Engineer: The target is a DUF3846 domain-containing protein from Bifidobacterium.

Target sequence: MKAYVYDATTQQAHVEEFEPEGALRMLQTAVGGCVECCTPDMLRVRNIDMWVNEECLLLDDAPFAFTVLVNNHPVPVFGNAVFTRVDEQGDTVGLTDGDLAVLEHMLA

Starting minibinder: PPRRKILLLVVPADVSEEEAERRADELLEQLGDDYEVKVVFLSPDGDDGEEAPPRVIWRRRRR

Computed backbone of the complex, before any changes:
Amino acid sequence: MKAYVYDATTQQAHVEEFEPEGALRMLQTAVGGCVECCTPDMLRVRNIDMWVNEECLLLDDAPFAFTVLVNNHPVPVFGNAVFTRVDEQGDTVGLTDGDLAVLEHMLA
Amino acid sequence: PPRRKILLLVVPADVSEEEAERRADELLEQLGDDYEVKVVFLSPDGDDGEEAPPRVIWRRRRR
């Protein structure tokens, strides 16, 4: 399965491969801590989740990544962001090639 | 100079460029002077892909 990771320190992104059983560990490793889902409005409609470090607002040194709209409000994102797809059961699954193309146009 | 901050504005692909630009300009007035808006037009049903990548436009605060 594939996820897309935006590294806020380098402002670069890459594809990360993961096994279904290892999804949470992959997310936690990529953001450097516990994860929170903070999905931009239009990506949520497309069944793409965005995961961030839940403690980033408590961290003084987290680099700015980008700002997105969540519930039509601008929300700044700090630290790394990881994108995955969600299925009909609400389970985290891998991004499609179409999803990756979209995210690369957004973030790369 | 420091790199400008980016607002990622993702809108439905059937929204006109004129409407998206107007929305981006409204957001830029709400945000600090150091922002740019990257507008990405997405199909909600997932038709975007390698063969039909999403359209992207950039907006910056007028001076």

Analyst: Every structure and binding effect here is a computed estimate, not a measurement.

Engineer: The first step is p.Pro53Ala + p.Pro54Gly. Both binder loop prolines rest against target His105, and Pro54 also meets Val102. What happens to binding?

Analyst: Predicted binding stays put, so the starting design remains the template. Ala53 makes a backbone hydrogen bond to His105, Gly54 only grazes it, and binder Lys38 stops packing against target Met106. The new bond may offset the lost packing.

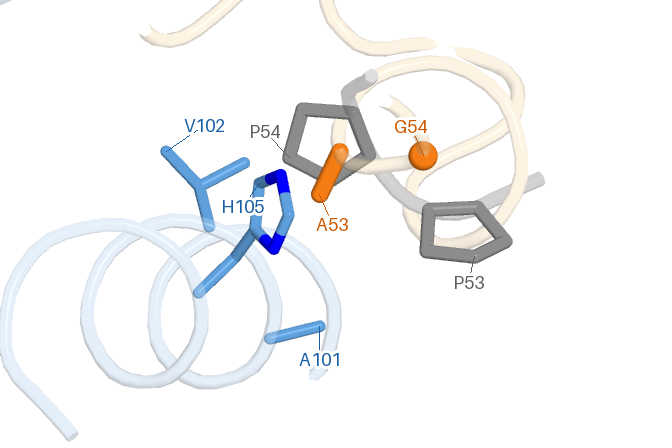
The p.Pro53Ala + p.Pro54Gly substitutions beside Ala101, Val102 and His105, with old side chains gray, new ones orange and target residues blue. Dashes in these pictures mark polar contacts in a single prediction; the text follows the consensus of the predictions, so the two can differ.

Engineer: Loop residue Glu50 has no lasting target contact. I need a binder at least as good as the template. Does p.Glu50Lys clear that bar?

Analyst: Yes, it roughly matches it in the predictions, and the template stays. Lys50 finds no steady partner either, which probably explains why reversing the charge matters so little.

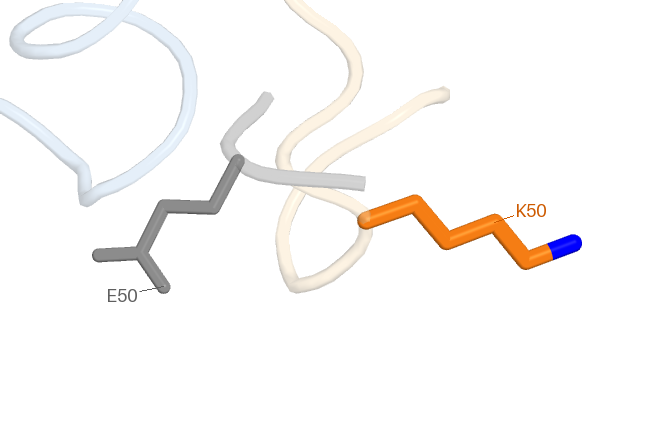
The p.Glu50Lys substitution, with the old binder overlaid on the new pose and no target residue close enough to draw.

Engineer: Val10, in the binder's first strand, contacts target Met42 and Met106, while Leu27 in its helix meets target Leu69. Can I order p.Val10Leu + p.Leu27Tyr without worrying about losing binding?

Analyst: Yes, binding is predicted to improve, and this becomes the template. Both keep their partners, with Leu10 adding target Leu43 and Tyr27 adding Pro74. Binder Lys38 also gains a hydrogen bond to the target's Ala108 backbone. The larger side chains plausibly cover more hydrophobic surface, though neither can be credited alone.

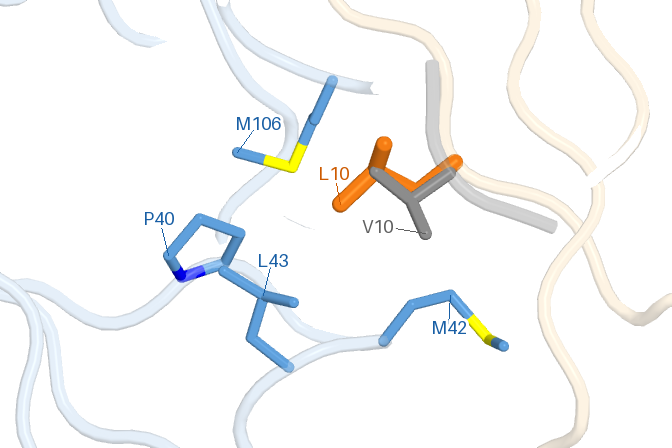
The p.Val10Leu substitution among target Pro40, Met42, Leu43 and Met106.

Engineer: The backbone of loop residue Ser43 hydrogen-bonds to target Arg46. Assume p.Ser43Val were introduced. Is binding predicted to drop?

Analyst: No, it's predicted to stay level, so the template stands. The bond survives, as it needs no serine hydroxyl. Binder Asp45 gains a salt bridge to target Arg85 but approaches the like-charged Asp99, and binder Leu42 leaves target Val102. These shifts may cancel.

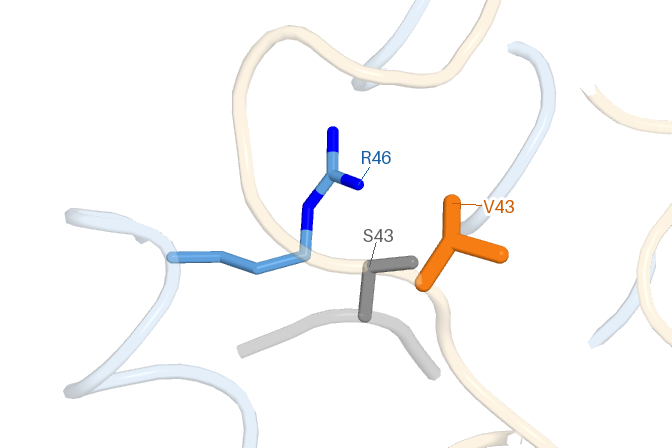
The p.Ser43Val substitution next to target Arg46.

Engineer: Ile6, in the first strand, pairs backbone to backbone with target Thr67. What consequence does p.Ile6Arg have?

Analyst: Modelled binding becomes stronger, and Arg6 joins the template. The pairing holds, and arginine adds a hydrogen bond to the backbone of Ala108, the last residue of the target chain. A long, positive hydrogen-bond donor probably suits the oxygens exposed there.

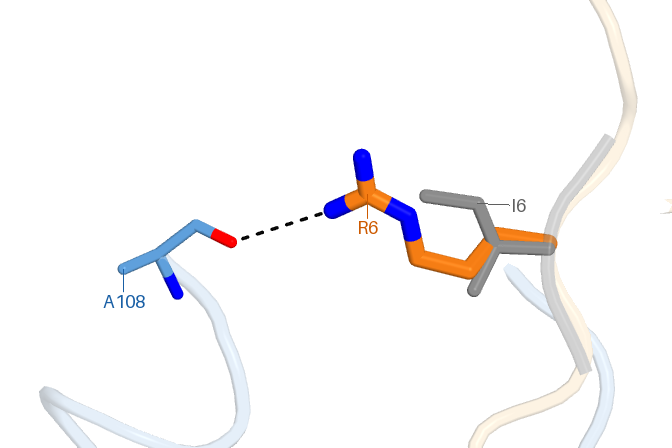
The p.Ile6Arg substitution near target Ala108.

Engineer: Leu42, in the binder's second strand, sits against target Met42 and Val102, and Pro53 against His105. After p.Leu42Tyr + p.Pro53His, does it bind more or less avidly?

Analyst: Less avidly, the prediction suggests, so both are dropped. Tyr42 trades Val102 for Arg46, His53 has no stable contact, and binder Val40 loses target Met106. Poorer packing along that target helix may be the cause, but either substitution could be responsible.

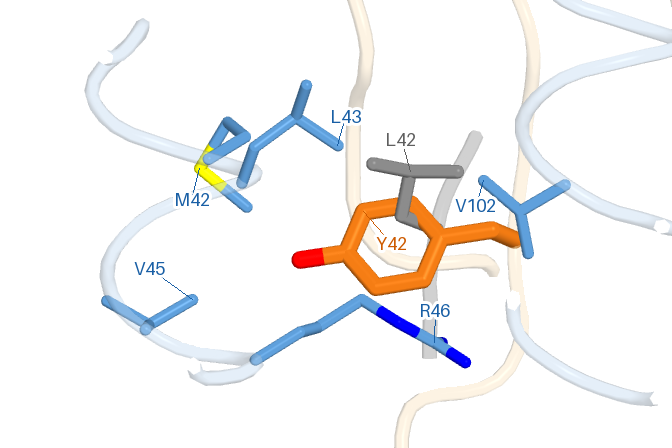
The p.Leu42Tyr substitution with target Met42, Leu43, Val45, Arg46 and Val102.

Engineer: Next is p.Leu42Phe alone, replacing the same leucine against target Met42 and Val102. What happens to binding?

Analyst: Predicted binding decreases, and Leu42 stays. Phe42 touches target Leu43, Val102 and Met106 but leaves Met42, and binder Ser43 loses its bond to Arg46. A rigid ring seems to fit poorly here, consistent with the tyrosine variant.

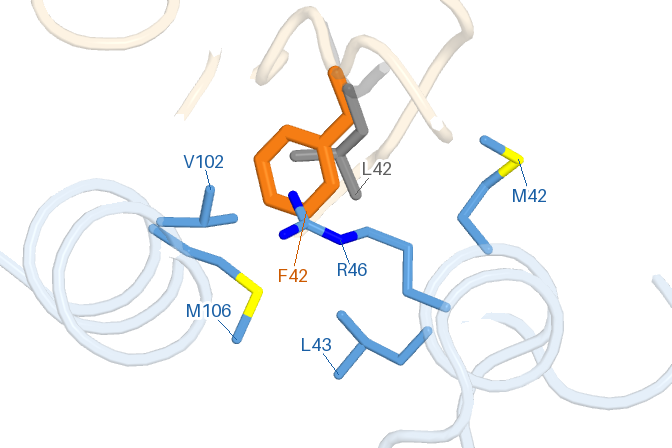
The p.Leu42Phe substitution among target Met42, Leu43, Arg46, Val102 and Met106.

Engineer: Arg6 bonds to target Thr67 and Ala108, and Leu10 nestles against Met42, Leu43 and Met106. Is p.Arg6Asp + p.Leu10Ile at least as good as the template?

Analyst: No, its predicted binding falls far short, and it is discarded. Ile10 keeps the same partners, while Asp6 retains only the Thr67 pairing. I suspect the short, negative aspartate is unwelcome near the target's chain end, although isoleucine's different branching could contribute.

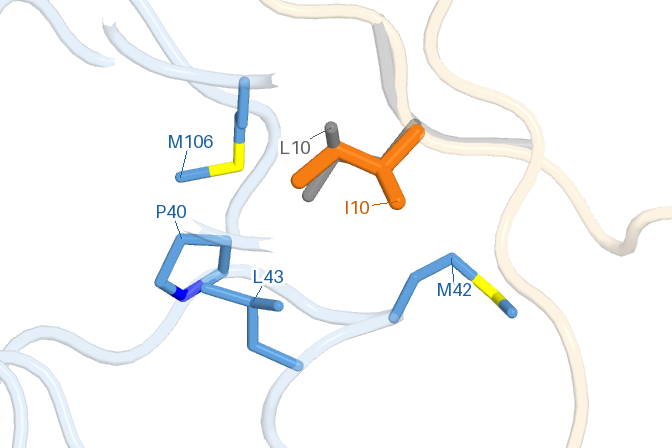
The p.Leu10Ile substitution among target Pro40, Met42, Leu43 and Met106.

Engineer: Loop residue Asp47 only brushes target Gly98. Can I order p.Asp47His without losing binding?

Analyst: Yes, binding is expected to hold steady, leaving the template unchanged. His47 has no persistent contact, and there was apparently little to lose.

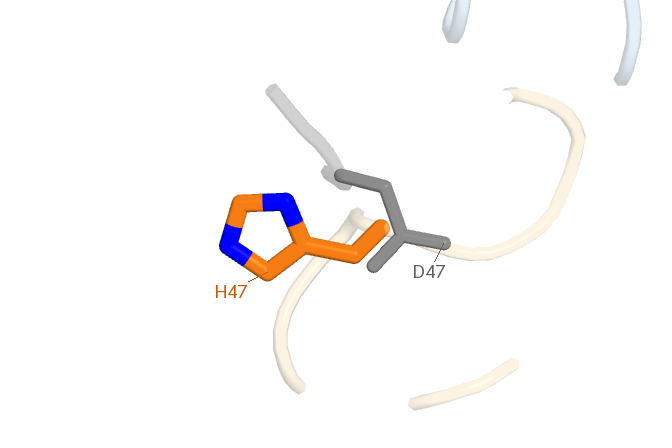
The p.Asp47His substitution, with no target residue near enough to draw.

Engineer: Val11, in the first strand, hardly reaches target Met42, and Ser43 has its backbone bond to Arg46. Assuming p.Val11His + p.Ser43Tyr, is binding predicted to drop?

Analyst: Yes, it's predicted to drop, so neither is kept. His11 still skims Met42 and Tyr43 keeps the Arg46 bond, so the contacts don't explain the loss.

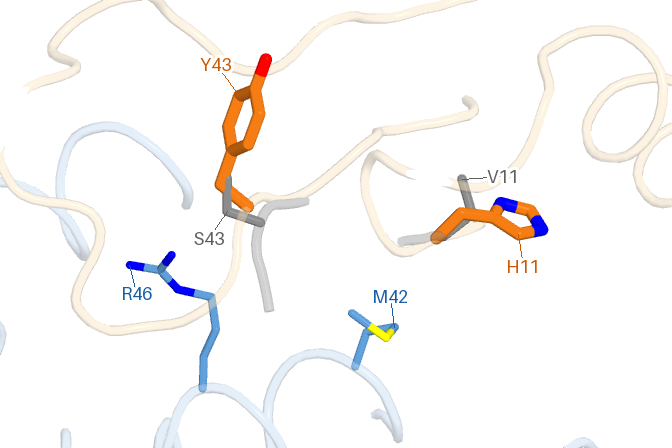
The p.Val11His + p.Ser43Tyr substitutions with target Met42 and Arg46.

Engineer: Lys38, in the second strand, hydrogen-bonds to the backbone of target His105, Met106 and Ala108. What consequence does p.Lys38Ile have?

Analyst: Computed binding becomes weaker, and Lys38 stays. Ile38 makes only glancing contact with Met106, and binder Arg6 switches from Ala108 to Leu107. Lysine's ammonium group likely caps the free carbonyls at the end of the target helix, which isoleucine cannot do.

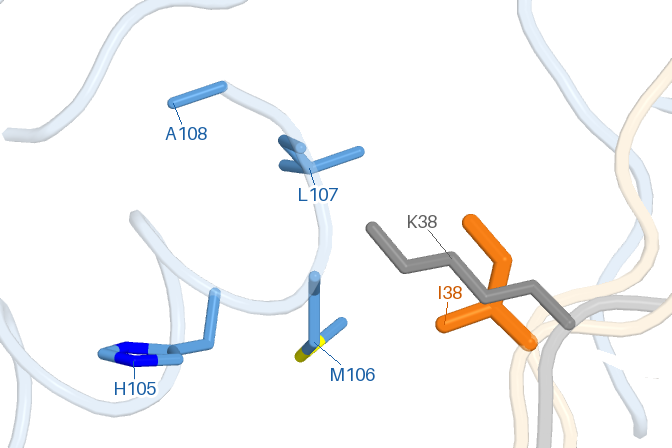
The p.Lys38Ile substitution beside target His105, Met106, Leu107 and Ala108.

Engineer: Arg6 holds target Thr67 and Ala108, while Pro54 lies on Val102 and His105. After p.Arg6Tyr + p.Pro54Leu, is binding more or less avid?

Analyst: Less avid in the model, so the template stands. Tyr6 keeps Thr67 and packs against Phe66, Leu54 keeps the proline's partners, and binder Leu7 gains target Leu69. However, both position 6 and Lys38 lose Ala108, and Pro53 leaves His105. Those losses may outweigh the new packing.

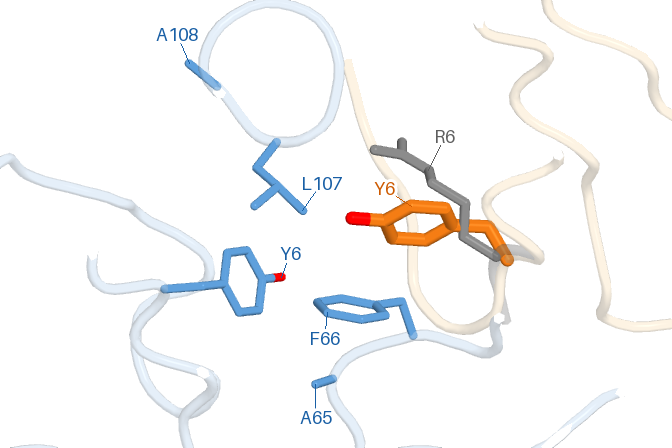
The binder's p.Arg6Tyr substitution near the target's own Tyr6, Ala65, Phe66, Leu107 and Ala108.

Engineer: Now p.Arg6Leu + p.Glu50Thr, where Arg6 bonds to target Thr67 and Ala108 and Glu50 has no steady partner. What happens to binding?

Analyst: Predicted binding stays about level, and the template keeps both original residues. Leu6 retains Thr67 and exchanges the Ala108 bond for packing on Phe66, while Thr50 stays unengaged. Hydrophobic contact may compensate here, and unlike in the Tyr6 variant, Lys38 keeps its bonds.

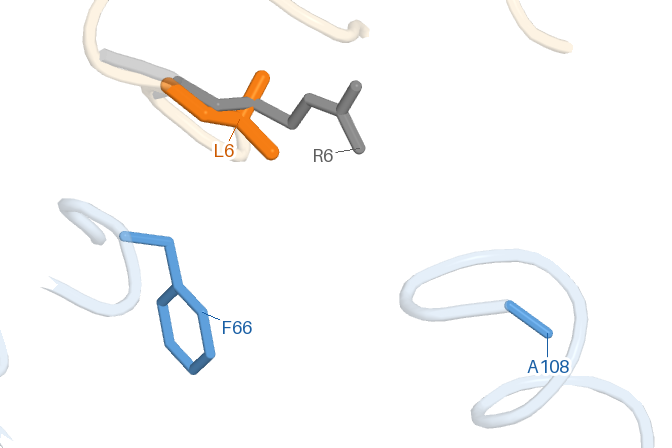
The p.Arg6Leu substitution with target Phe66 and Ala108.

Engineer: Leu8, in the first strand, pairs with target Thr67 and packs against Phe66, Val68 and Met106. Leu10 contacts Met42, Leu43 and Met106. Does p.Leu8Arg + p.Leu10Val at least match the template?

Analyst: No, it is predicted to be far worse and is set aside. The binder cannot be placed reliably, so its contacts are unknown. Valine was accommodated at position 10 in the starting design, making a charge forced into Leu8's hydrophobic site the likelier cause.

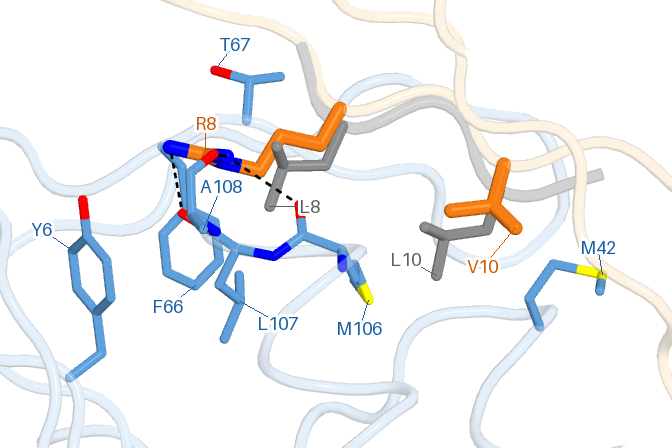
The p.Leu8Arg + p.Leu10Val substitutions with target Tyr6, Met42, Phe66, Thr67, Met106, Leu107 and Ala108.

Engineer: Leu8 has those same partners, and Ser43 bonds to target Arg46. Can I order p.Leu8Ser + p.Ser43Glu without losing binding?

Analyst: No, predicted binding drops, and neither carries forward. Ser8 keeps Thr67 and Met106, even bonding to the Met106 backbone, but loses Phe66 and Val68. Glu43 keeps Arg46. Binder Arg6 gains target Leu107 and Asp45 packs against Arg46, while Lys38 loses its Met106 bond. Serine probably underfills the hydrophobic site, though Glu43 may share the blame.

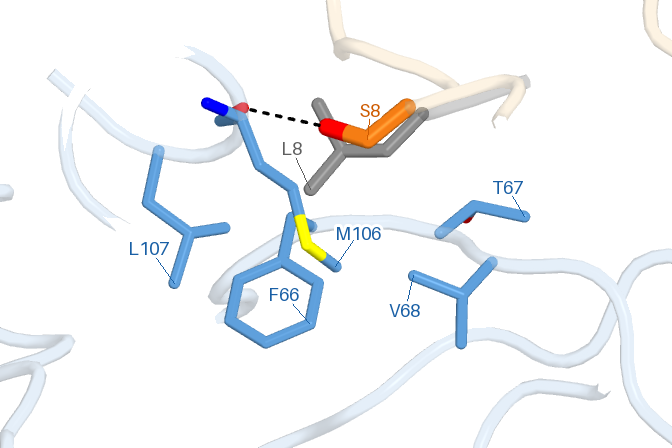
The p.Leu8Ser substitution among target Phe66, Thr67, Val68, Met106 and Leu107.

Engineer: Arg6 bonds to target Thr67 and Ala108, and loop residue Pro44 lightly touches Val45 and Arg46. Assume p.Arg6Thr + p.Pro44Glu. Is binding predicted to drop?

Analyst: Yes, a drop is predicted, so the template stays. Thr6 keeps Thr67 but loses Ala108 without gaining Phe66, and Glu44 merely grazes Arg46. That uncompensated loss is a plausible cause, though removing the proline could also loosen the loop.

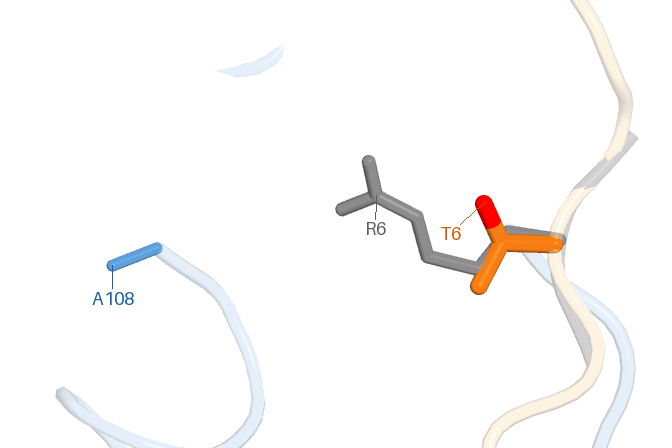
The p.Arg6Thr substitution near target Ala108.

Engineer: Pro12, in the first strand, leans on target Met42, and Pro53 on His105. What consequence does p.Pro12Arg + p.Pro53Val have?

Analyst: Predicted binding becomes stronger, making this the template. Arg12 and Val53 keep the prolines' partners, while binder Asp45 gains a hydrogen bond to target Asn47 and a salt bridge to Arg85. The benefit may be indirect and cannot be assigned to either substitution. The salt bridge also appeared with p.Ser43Val without a net gain.

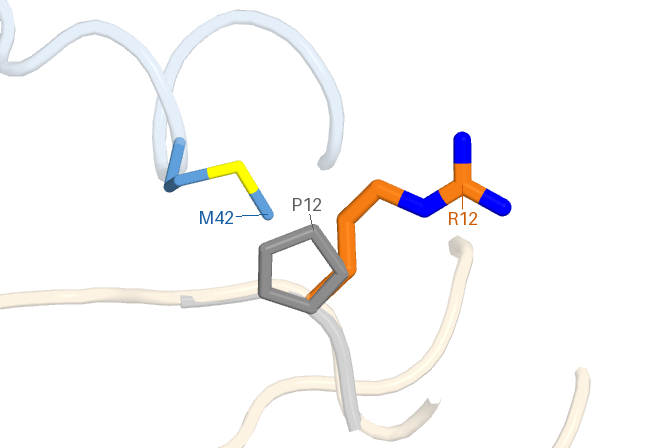
The p.Pro12Arg substitution beside target Met42.

Engineer: Which design is best overall?

Analyst: That last template, with p.Ile6Arg + p.Val10Leu + p.Pro12Arg + p.Leu27Tyr + p.Pro53Val, is predicted to bind far better than the start, with a confidently modelled interface.

Final sequence: PPRRKRLLLLVRADVSEEEAERRADEYLEQLGDDYEVKVVFLSPDGDDGEEAVPRVIWRRRRR

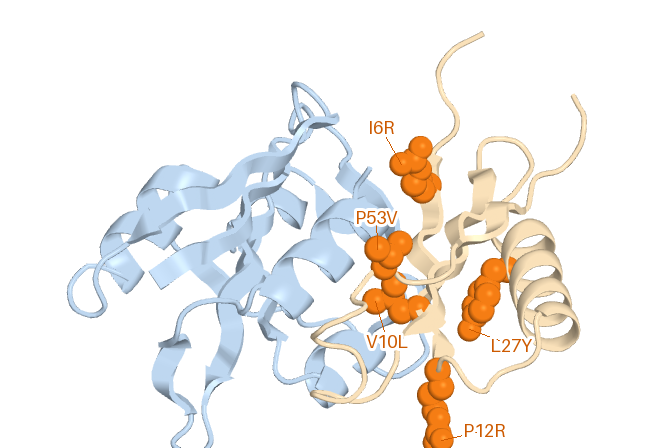
The final complex, with the target pale blue, the binder pale orange and side chains that differ from the start as orange spheres.

Engineer: What does this target want from a binder?

Analyst: The predictions favor a strand that pairs with target Thr67 through binder positions 6 and 8, backed by hydrophobic packing. Leucine suits position 8 against Phe66, Val68 and Met106, and position 42 against Met42. Leu10 and Tyr27, favored as a pair, extend the packing to target Leu43 and Pro74.

At the end of the target chain, they favor long, positive hydrogen-bond donors, namely binder Lys38 and Arg6, although leucine at 6 appears to do about as well by reaching Phe66. Arg12 and Val53 are favored together, while loop positions 47 and 50 tolerate the changes tried.

They argue against aromatic rings at binder position 42 and against replacing the lysine at 38 with a hydrophobic residue. On evidence from paired substitutions only, they also disfavor charged or small polar side chains at 8, and aspartate, threonine or tyrosine at 6.